Client: The target is the molybdopterin synthase sulfur carrier subunit from an unclassified Spirochaetota bacterium: MKITIKTFASLRDAAGFDEKEIIVPEGITIDEVVRRLSVSFEGLAARKGSLLYAVNEEYARPDTVLAEGDILAMFPPVSGG

The starting minibinder, 71 residues long, is: PTVREIKARVRQGFENRLINLLAAVRLIEDNGGGEDADRAVRRLQRARRETFRLADRVMARLSALEALENQ

Co-folded model of the target and the binder:
């Protein structure tokens, strides 16, 4: 299935992209998507334990199951700076 | 200031607000539920959705202006 990943704020710079479409298995969770992205994008791996997520503009927990056409927004944690 | 500089400042403001709203929801969920917590989460989620939609419209307009500035 196809989903869209959007990164925001400092996470955009760390990941090296602001928007990307990816193909993933049906029934994948946010956690698994992030794990897969972390292999290719080191800046994302460094931050993954504290990220904030939204799916289709709704707050989402890491165990949220994604569906075809979902937009996964990823934000860095609230931090100084 | 240039359109590019204005766009960057506006983007930062929207992104900071979205991050703070999402962090507030996470904090409430981490501390358990209740009627007051559910109401707070609903209000925060409404504010987040409104902020995201406004940001989308504003940033699209600024991107178009930036393109004209660069020509």
């Amino acid at each position: 299935m196809k989903i869209t990943i959007k990164t925001f704020a400092s996470l955009r710079d760390a990941a090296g992209f602001d928007e990307k479409e990816i193909i993933v298995p049906e029934g994948i969770t946010i956690d698994e998507v992030v794990r897969r992205l972390s292999v290719s994008f080191e800046g994302l791996a460094a931050r993954k334990g504290s990220l904030l997520y939204a799916v289709n503009e709704e707050y989402a927990r890491p165990d949220t199951v994604l569906a075809e056409g979902d937009i996964l927004a990823m934000f860095p944690p609230v931090s100084g700076g | 200031p240039t359109v590019r500089e204005i766009k960057a400042r506006v983007r930062q403001g929207f992104e900071n607000r979205l991050i703070n709203l999402l962090a507030a929801v996470r904090l409430i969920e981490d501390n358990g539920g209740g009627e007051d917590a559910d109401r707070a989460v609903r209000r925060l989620q409404r504010a987040r959705r409104e902020t995201f939609r406004l940001a989308d419209r504003v940033m699209a307009r600024l991107s178009a202006l930036e393109a004209l500035e660069n020509q």

What is the site like?

Consultant: The target's strands supply a hydrophobic patch of Phe8, Leu52, Tyr53, Ala54, Ala73 and Phe75. Loops add Ala9, Leu51, Tyr59, Pro76, Pro77 and Val78, along with polar Asp18, Ser50, Glu57, Glu58 and Arg61, while Arg12 sits in a helix. Every structure and outcome here is computed, with nothing made or measured. Each step is compared with the parent, the best design so far. That is initially the starting binder, which has no reliably predicted placement on the target.

Client: Does Phe52Glu, in the binder's second helix, sacrifice predicted binding strength?

Consultant: Yes, predicted strength is sacrificed. An aromatic ring gives way to a negative charge, but neither version docks convincingly, so there are no contacts to explain the loss.

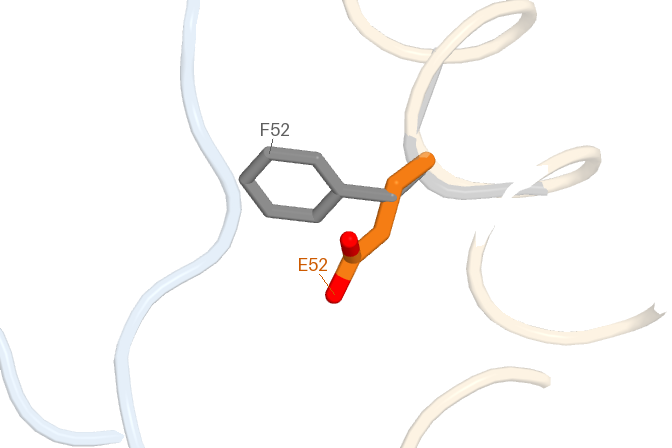
Phe52Glu with the designs superimposed and no target residue near enough to draw; close-ups show old side chains in gray, new ones in orange and target residues in blue. Dashes in these pictures mark polar contacts in a single prediction; the description keeps to bonds found in a majority of the models.

Client: What's the likely effect of Ala23Pro+Phe52Tyr?

Consultant: Likely a loss in binding. Proline may distort the binder's first helix, and tyrosine adds a polar hydroxyl to the ring at 52. The placement remains uncertain, and neither mutation can be singled out.

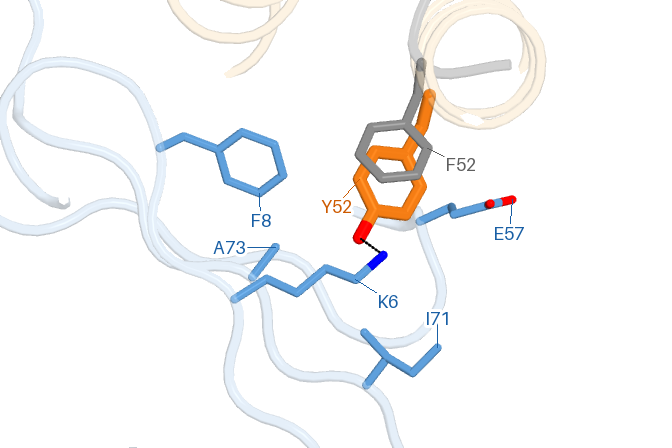
Phe52Tyr with target Lys6, Phe8, Glu57, Ile71 and Ala73.

Client: Would Glu15Gln be expected to disrupt binding?

Consultant: Yes, modelled binding suffers. This removes a negative charge from the first helix while keeping the side chain's size. The charge may be useful, though without a trustworthy complex I can't name a partner for it.

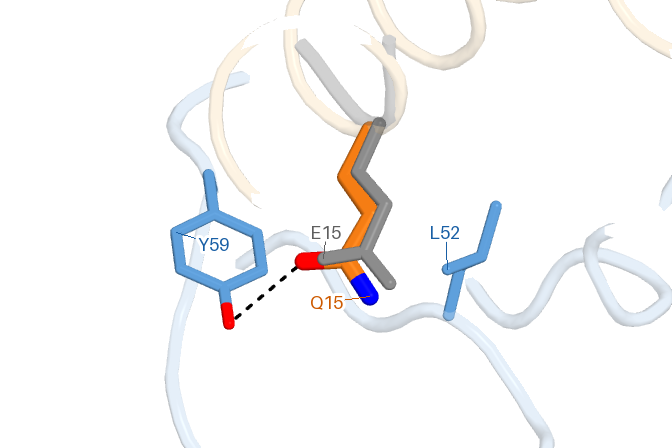
Glu15Gln with the designs superimposed, near target Leu52 and Tyr59.

Client: True or false: Glu50Asp would boost the binder's predicted affinity.

Consultant: False; predicted affinity stays about level. The second-helix acid becomes one carbon shorter, and the binder still finds no definite position. The starting design remains the parent.

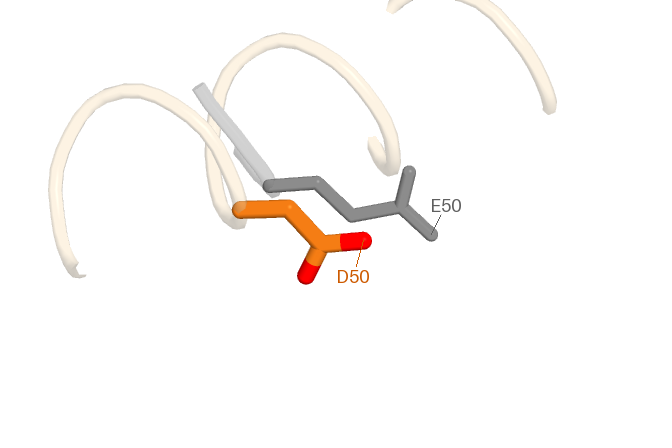
Glu50Asp, with no target residue near enough to draw.

Client: Quick sanity check on Arg48Gly: gain, loss, or wash?

Consultant: A large predicted gain, and the binder now docks in a well-defined way. Gly48, in the second helix, only grazes target Glu57, so it contributes little contact itself. My inference is that the long arginine gets in the way of the helix settling against the target's Glu57 to Tyr59 loop. This becomes the parent.

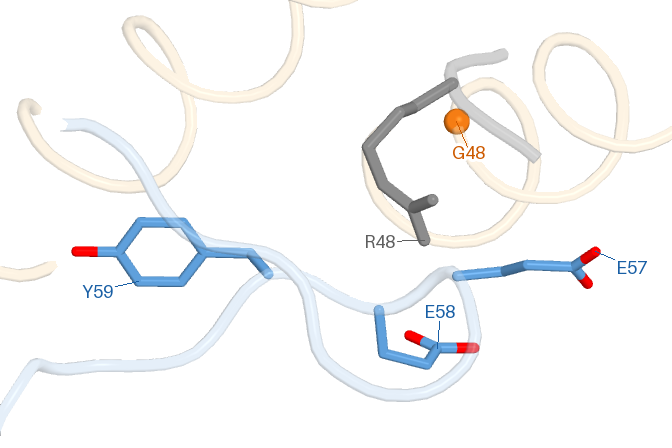
Arg48Gly with target Glu57, Glu58 and Tyr59.

Client: Does Glu15Asp+Glu50Gln sacrifice strength in the model?

Consultant: No, modelled strength improves. Like the glutamate, binder Asp15 rests against target Phe8 and Ala9, hydrogen bonds to Ala9's backbone and forms a salt bridge with Arg12. Position 50 has no consistent target contact either way.

Elsewhere, binder Phe52 gains contact with target Phe8, while binder Ala23 eases off Leu52 and binder Arg26 loses its hydrogen bonds to the Ser50 and Leu51 backbone. The shorter acid may shift how the binder sits, though this step cannot divide the credit. Both mutations join Gly48 in the parent.

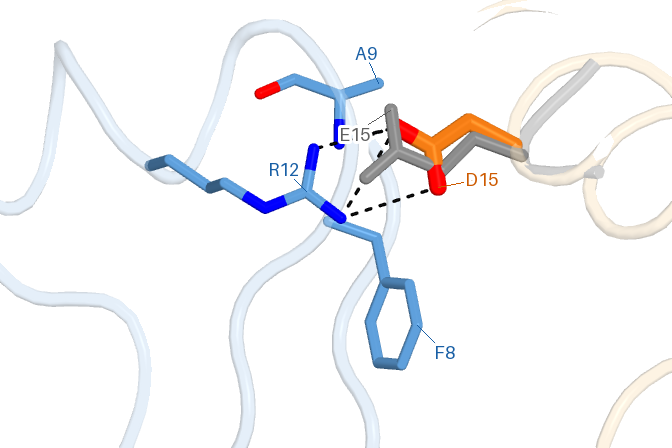
Glu15Asp with target Phe8, Ala9 and Arg12.

Client: What's the likely effect of Gln45His+Arg49Gly?

Consultant: Likely a large loss in binding. In the second helix, His45 still lies against target Glu58 and Tyr59 but lacks glutamine's hydrogen bond to the Tyr59 backbone. Arg49 lies along target Glu57 and Glu58 and pairs with Glu58's charge, whereas glycine merely brushes Glu57. Both changes loosen the hold on this acidic loop, so either could be responsible.

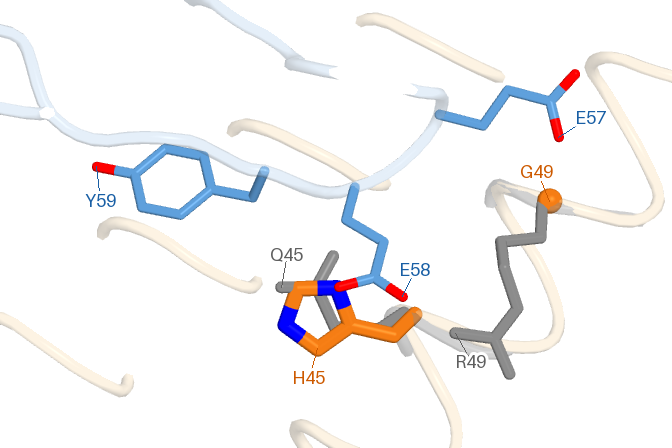
Gln45His+Arg49Gly with target Glu57, Glu58 and Tyr59.

Client: Would Asp15Ile+Arg26Gln be expected to disrupt binding?

Consultant: Yes, severely, and the predicted docking becomes unreliable. Isoleucine cannot replace Asp15's salt bridge to target Arg12 or its hydrogen bond to Ala9. Further along the first helix, glutamine is shorter than Arg26, which lies against target Leu52 and Tyr59. Both sites could contribute to the loss.

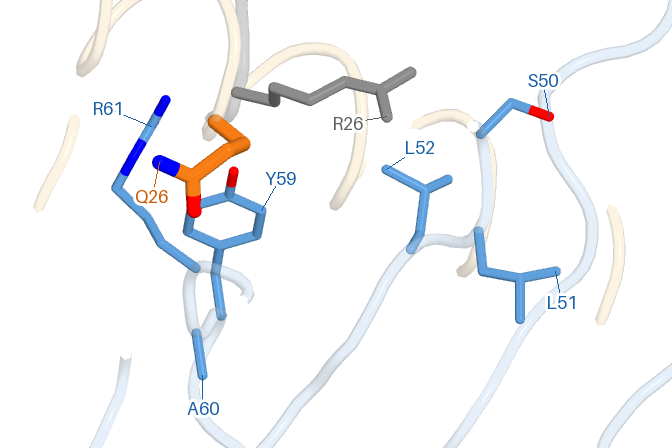
Arg26Gln with the designs superimposed, near target Ser50, Leu51, Leu52, Tyr59 and Arg61.

Client: True or false: Ala23Gly+Arg26Asn would boost predicted affinity.

Consultant: False; predicted affinity drops sharply, and the binder loses its defined position. Ala23 only skims target Leu52 and Val78, but glycine may make the first helix less stable. Asparagine also offers less surface than arginine to Leu52 and Tyr59. These explanations can't be separated here.

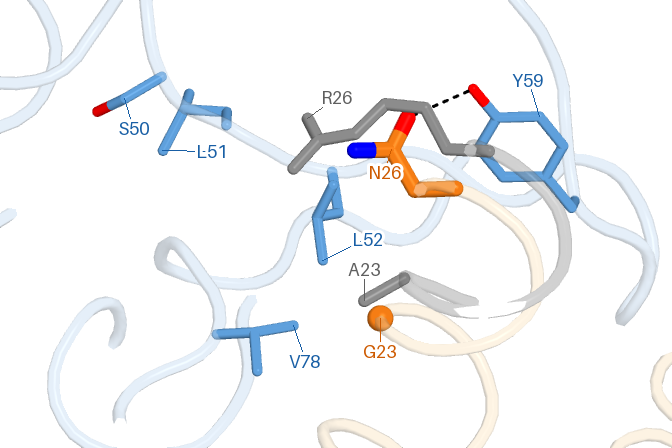
Ala23Gly+Arg26Asn with target Ser50, Leu51, Leu52, Tyr59 and Val78.

Client: Quick sanity check on Arg26Tyr+Phe52Arg: gain, loss, or wash?

Consultant: A large predicted loss, with no dependable complex. In the parent, binder Phe52 nestles among target Phe8, Ala54, Glu57, Ala73 and Phe75. That mostly nonpolar setting probably suits arginine poorly, despite the nearby acid. A rigid tyrosine at 26 may also fit less easily against target Leu52 and Tyr59.

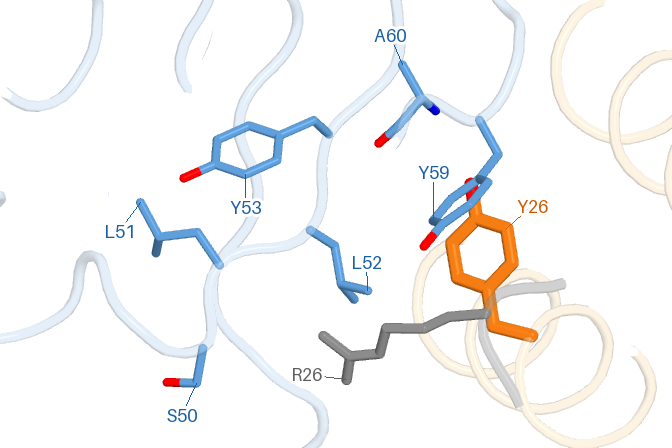
Arg26Tyr with the designs superimposed, near target Ser50, Leu51, Leu52, Tyr53 and Tyr59.

Client: Does Arg53Glu sacrifice predicted strength?

Consultant: Yes, predicted strength falls. Arg53, on the second helix, forms a salt bridge with target Glu57, and the mutation leaves two negative charges close together instead. As this is the only change, trading attraction for repulsion is the natural explanation.

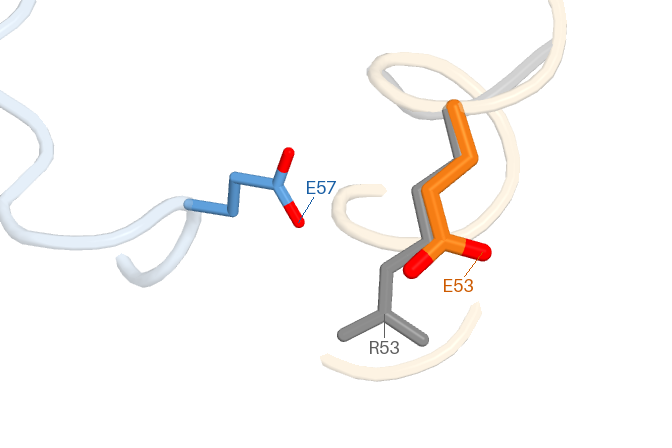
Arg53Glu with target Glu57.

Client: What's the likely effect of Asp15Met?

Consultant: Likely a large loss in binding, and the placement is no longer credible. Methionine might seem suited to target Phe8 and Ala9, but it cannot reproduce aspartate's backbone hydrogen bond or its pairing with Arg12. This single mutation suggests that those polar interactions anchor the first helix.

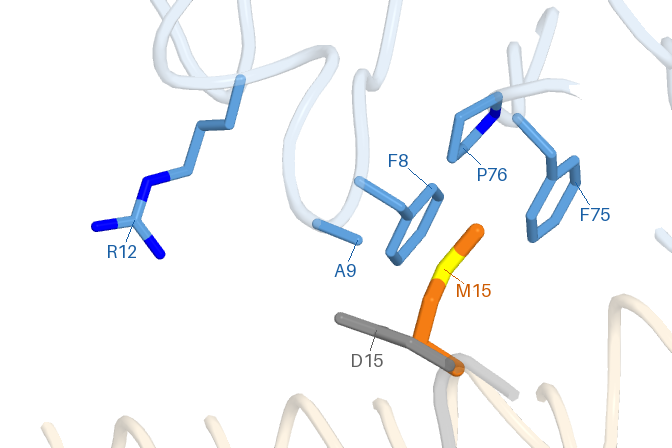
Asp15Met with target Phe8, Ala9, Arg12, Phe75 and Pro76.

Client: Would Glu29Tyr+Gly48Asn be expected to disrupt binding?

Consultant: No, modelled binding looks about the same. Tyr29, in the first helix, keeps the contact with target Tyr59 but gives up glutamate's salt bridge to Arg61. Binder Asp30 loses its bridge to Arg61 too, and Asp15 comes away from Phe8. Asn48 makes only glancing contact with target Glu57 and Tyr59.

The Arg61 bridges seem dispensable here, and position 48 appears to have room for a modest side chain, although opposing effects could be cancelling. The parent stays.

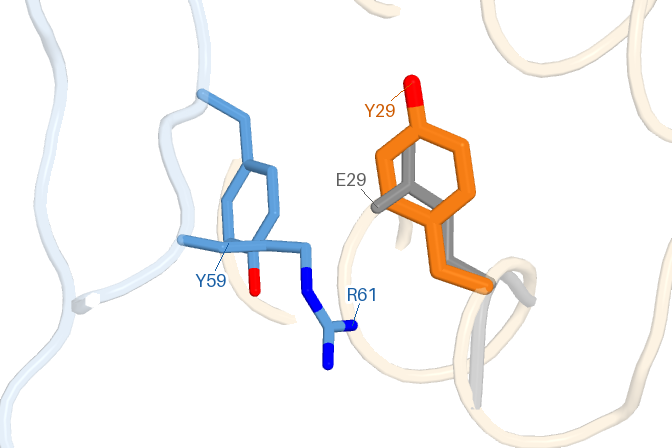
Glu29Tyr with target Tyr59 and Arg61.

Client: True or false: Arg26Ile+Asp30Asn would boost predicted affinity.

Consultant: False; predicted affinity goes down. Ile26 still meets target Tyr59 but no longer Leu52, and neutral Asn30 gives up the Arg61 salt bridge. Binder Leu22 also loses contact with target Ala54. Since the previous step tolerates losing the Arg61 bridges, I suspect the reduced packing, but neither mutation is tried alone.

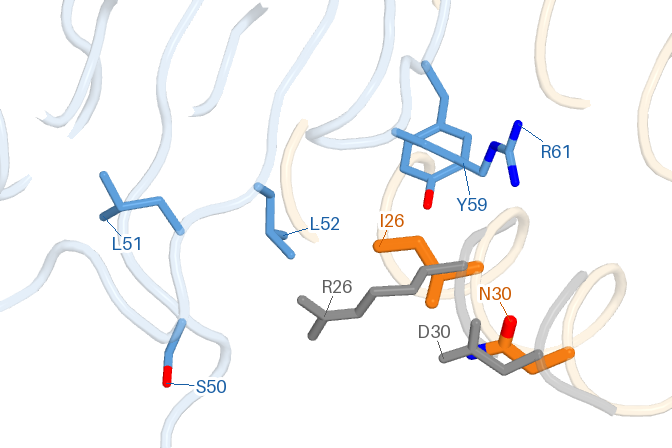
Arg26Ile+Asp30Asn with target Ser50, Leu51, Leu52, Tyr59 and Arg61.

Client: Quick sanity check on Leu18Phe+Arg26Asp: gain, loss, or wash?

Consultant: A large predicted loss. Phe18, in the first helix, touches target Phe8 and Phe75 just as leucine does. Asp26 keeps contact with target Leu52 and Tyr59 and even adds a hydrogen bond to Tyr59, so these contacts don't explain the drop.

However, binder Asp15 loses contact with Phe8, and Leu22 with Ala54. The larger ring may prop the helix away from the target, or the acid may be unfavorable beside hydrophobic Leu52.

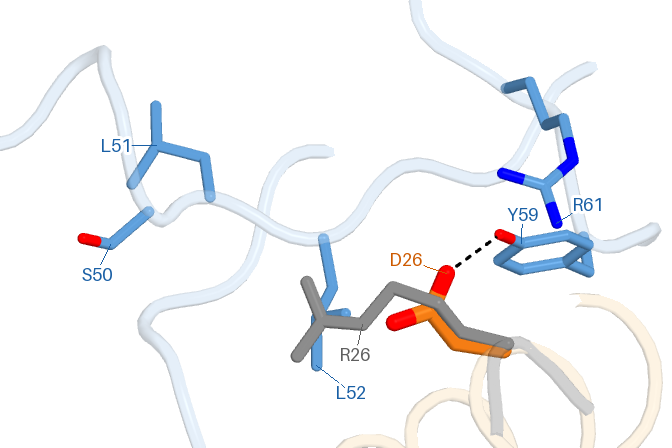
Arg26Asp with target Ser50, Leu51, Leu52, Tyr59 and Arg61.

Client: Does Arg26Phe+Phe52Tyr sacrifice strength in the model?

Consultant: Yes, modelled strength falls steeply, and no clear docking remains. Tyrosine's hydroxyl may be hard to accommodate where binder Phe52 sits among target Phe8, Ala54, Ala73 and Phe75. Phenylalanine at 26 lacks the flexibility of the arginine lying against target Leu52 and Tyr59. Either could be the cause.

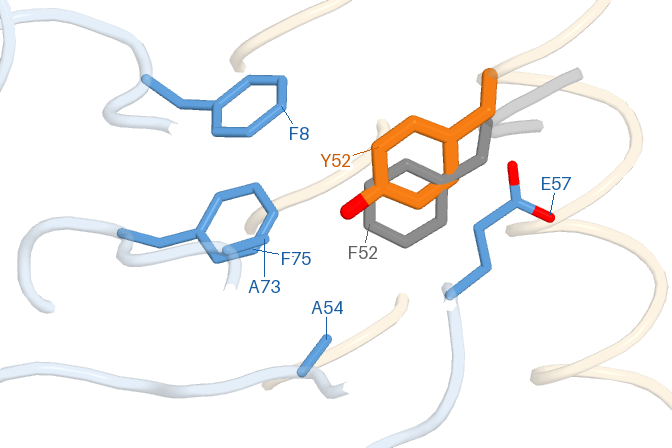
Phe52Tyr with target Phe8, Ala54, Glu57, Ala73 and Phe75.

Client: What's the likely effect of Asp15Glu?

Consultant: Likely a loss in binding. Glutamate keeps the same interactions with target Phe8, Ala9 and Arg12. Binder Ala23 regains contact with Leu52 and Arg26 regains its hydrogen bond to the Leu51 backbone, but binder Phe52 loses Phe8.

This largely reverses the shift seen with Glu15Asp+Glu50Gln. Because Gln50 stays in place, it isolates the advantage of aspartate, whose shorter reach probably seats the binder better around Phe8.

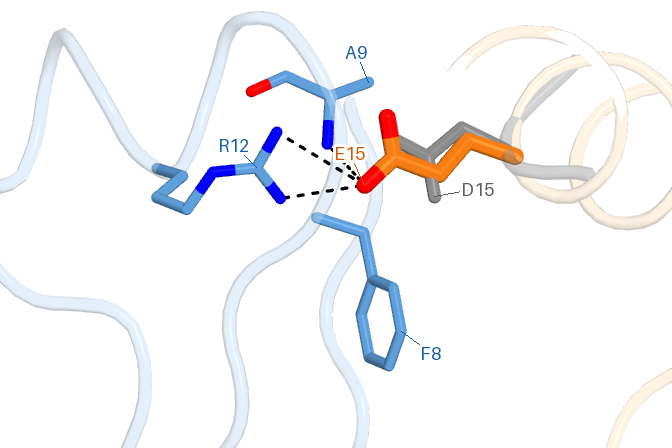
Asp15Glu with target Phe8, Ala9 and Arg12.

Client: Would Asp15Met+Phe52Met be expected to disrupt binding?

Consultant: Yes, predicted binding is badly disrupted, and the binder has no settled position. Met15 cannot make aspartate's polar links to target Ala9 and Arg12, while Met52 replaces a flat ring in the hydrophobic patch with a flexible chain. Asp15Met alone already causes a large predicted loss, so this says little about Met52.

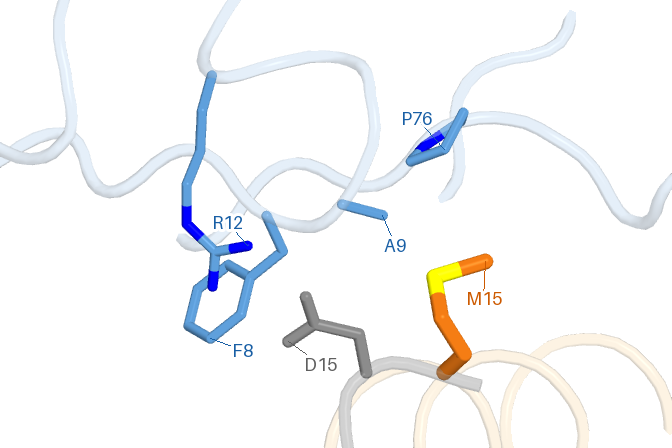
Asp15Met with the designs superimposed, near target Phe8, Ala9, Arg12 and Pro76.

Client: Which design comes out best overall?

Consultant: The one carrying Glu15Asp+Arg48Gly+Glu50Gln, which is predicted to bind far better than the start, with a well-defined interface. Its sequence is: PTVREIKARVRQGFDNRLINLLAAVRLIEDNGGGEDADRAVRRLQRAGRQTFRLADRVMARLSALEALENQ

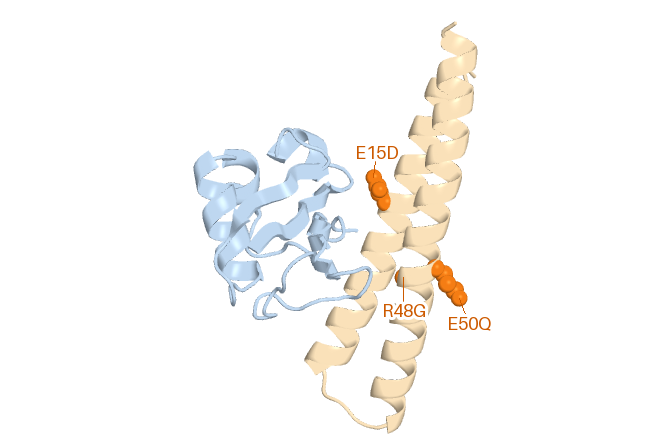
The whole final complex, with the target in pale blue, the binder in pale orange and side chains that differ from the start as orange spheres.

Client: So what does this target want from a binder?

Consultant: The predictions favor a nonpolar center with well-matched polar residues around it. Binder Leu18, Ile19, Leu22 and Phe52 cover the patch around target Phe8, Ala54 and Phe75, while Val25 and Arg26 lie against Tyr59, with Arg26 also reaching Leu52. Every variant replacing Arg26 or Phe52 fares worse, though nearly all carry a second mutation.

At one edge, the models prefer a short acid at binder position 15, facing target Arg12 and the Ala9 backbone. At the acidic loop, they favor Arg53 opposite Glu57 and a small residue at 48, and support keeping Arg49 by Glu58 and Gln45 by the Tyr59 backbone. The bridges from binder Glu29 and Asp30 to target Arg61 look less important, and Gln50 has no demonstrated role.

They argue against a hydrophobic residue at 15, a bulky arginine at 48, a charge at 52 and an acid at 53.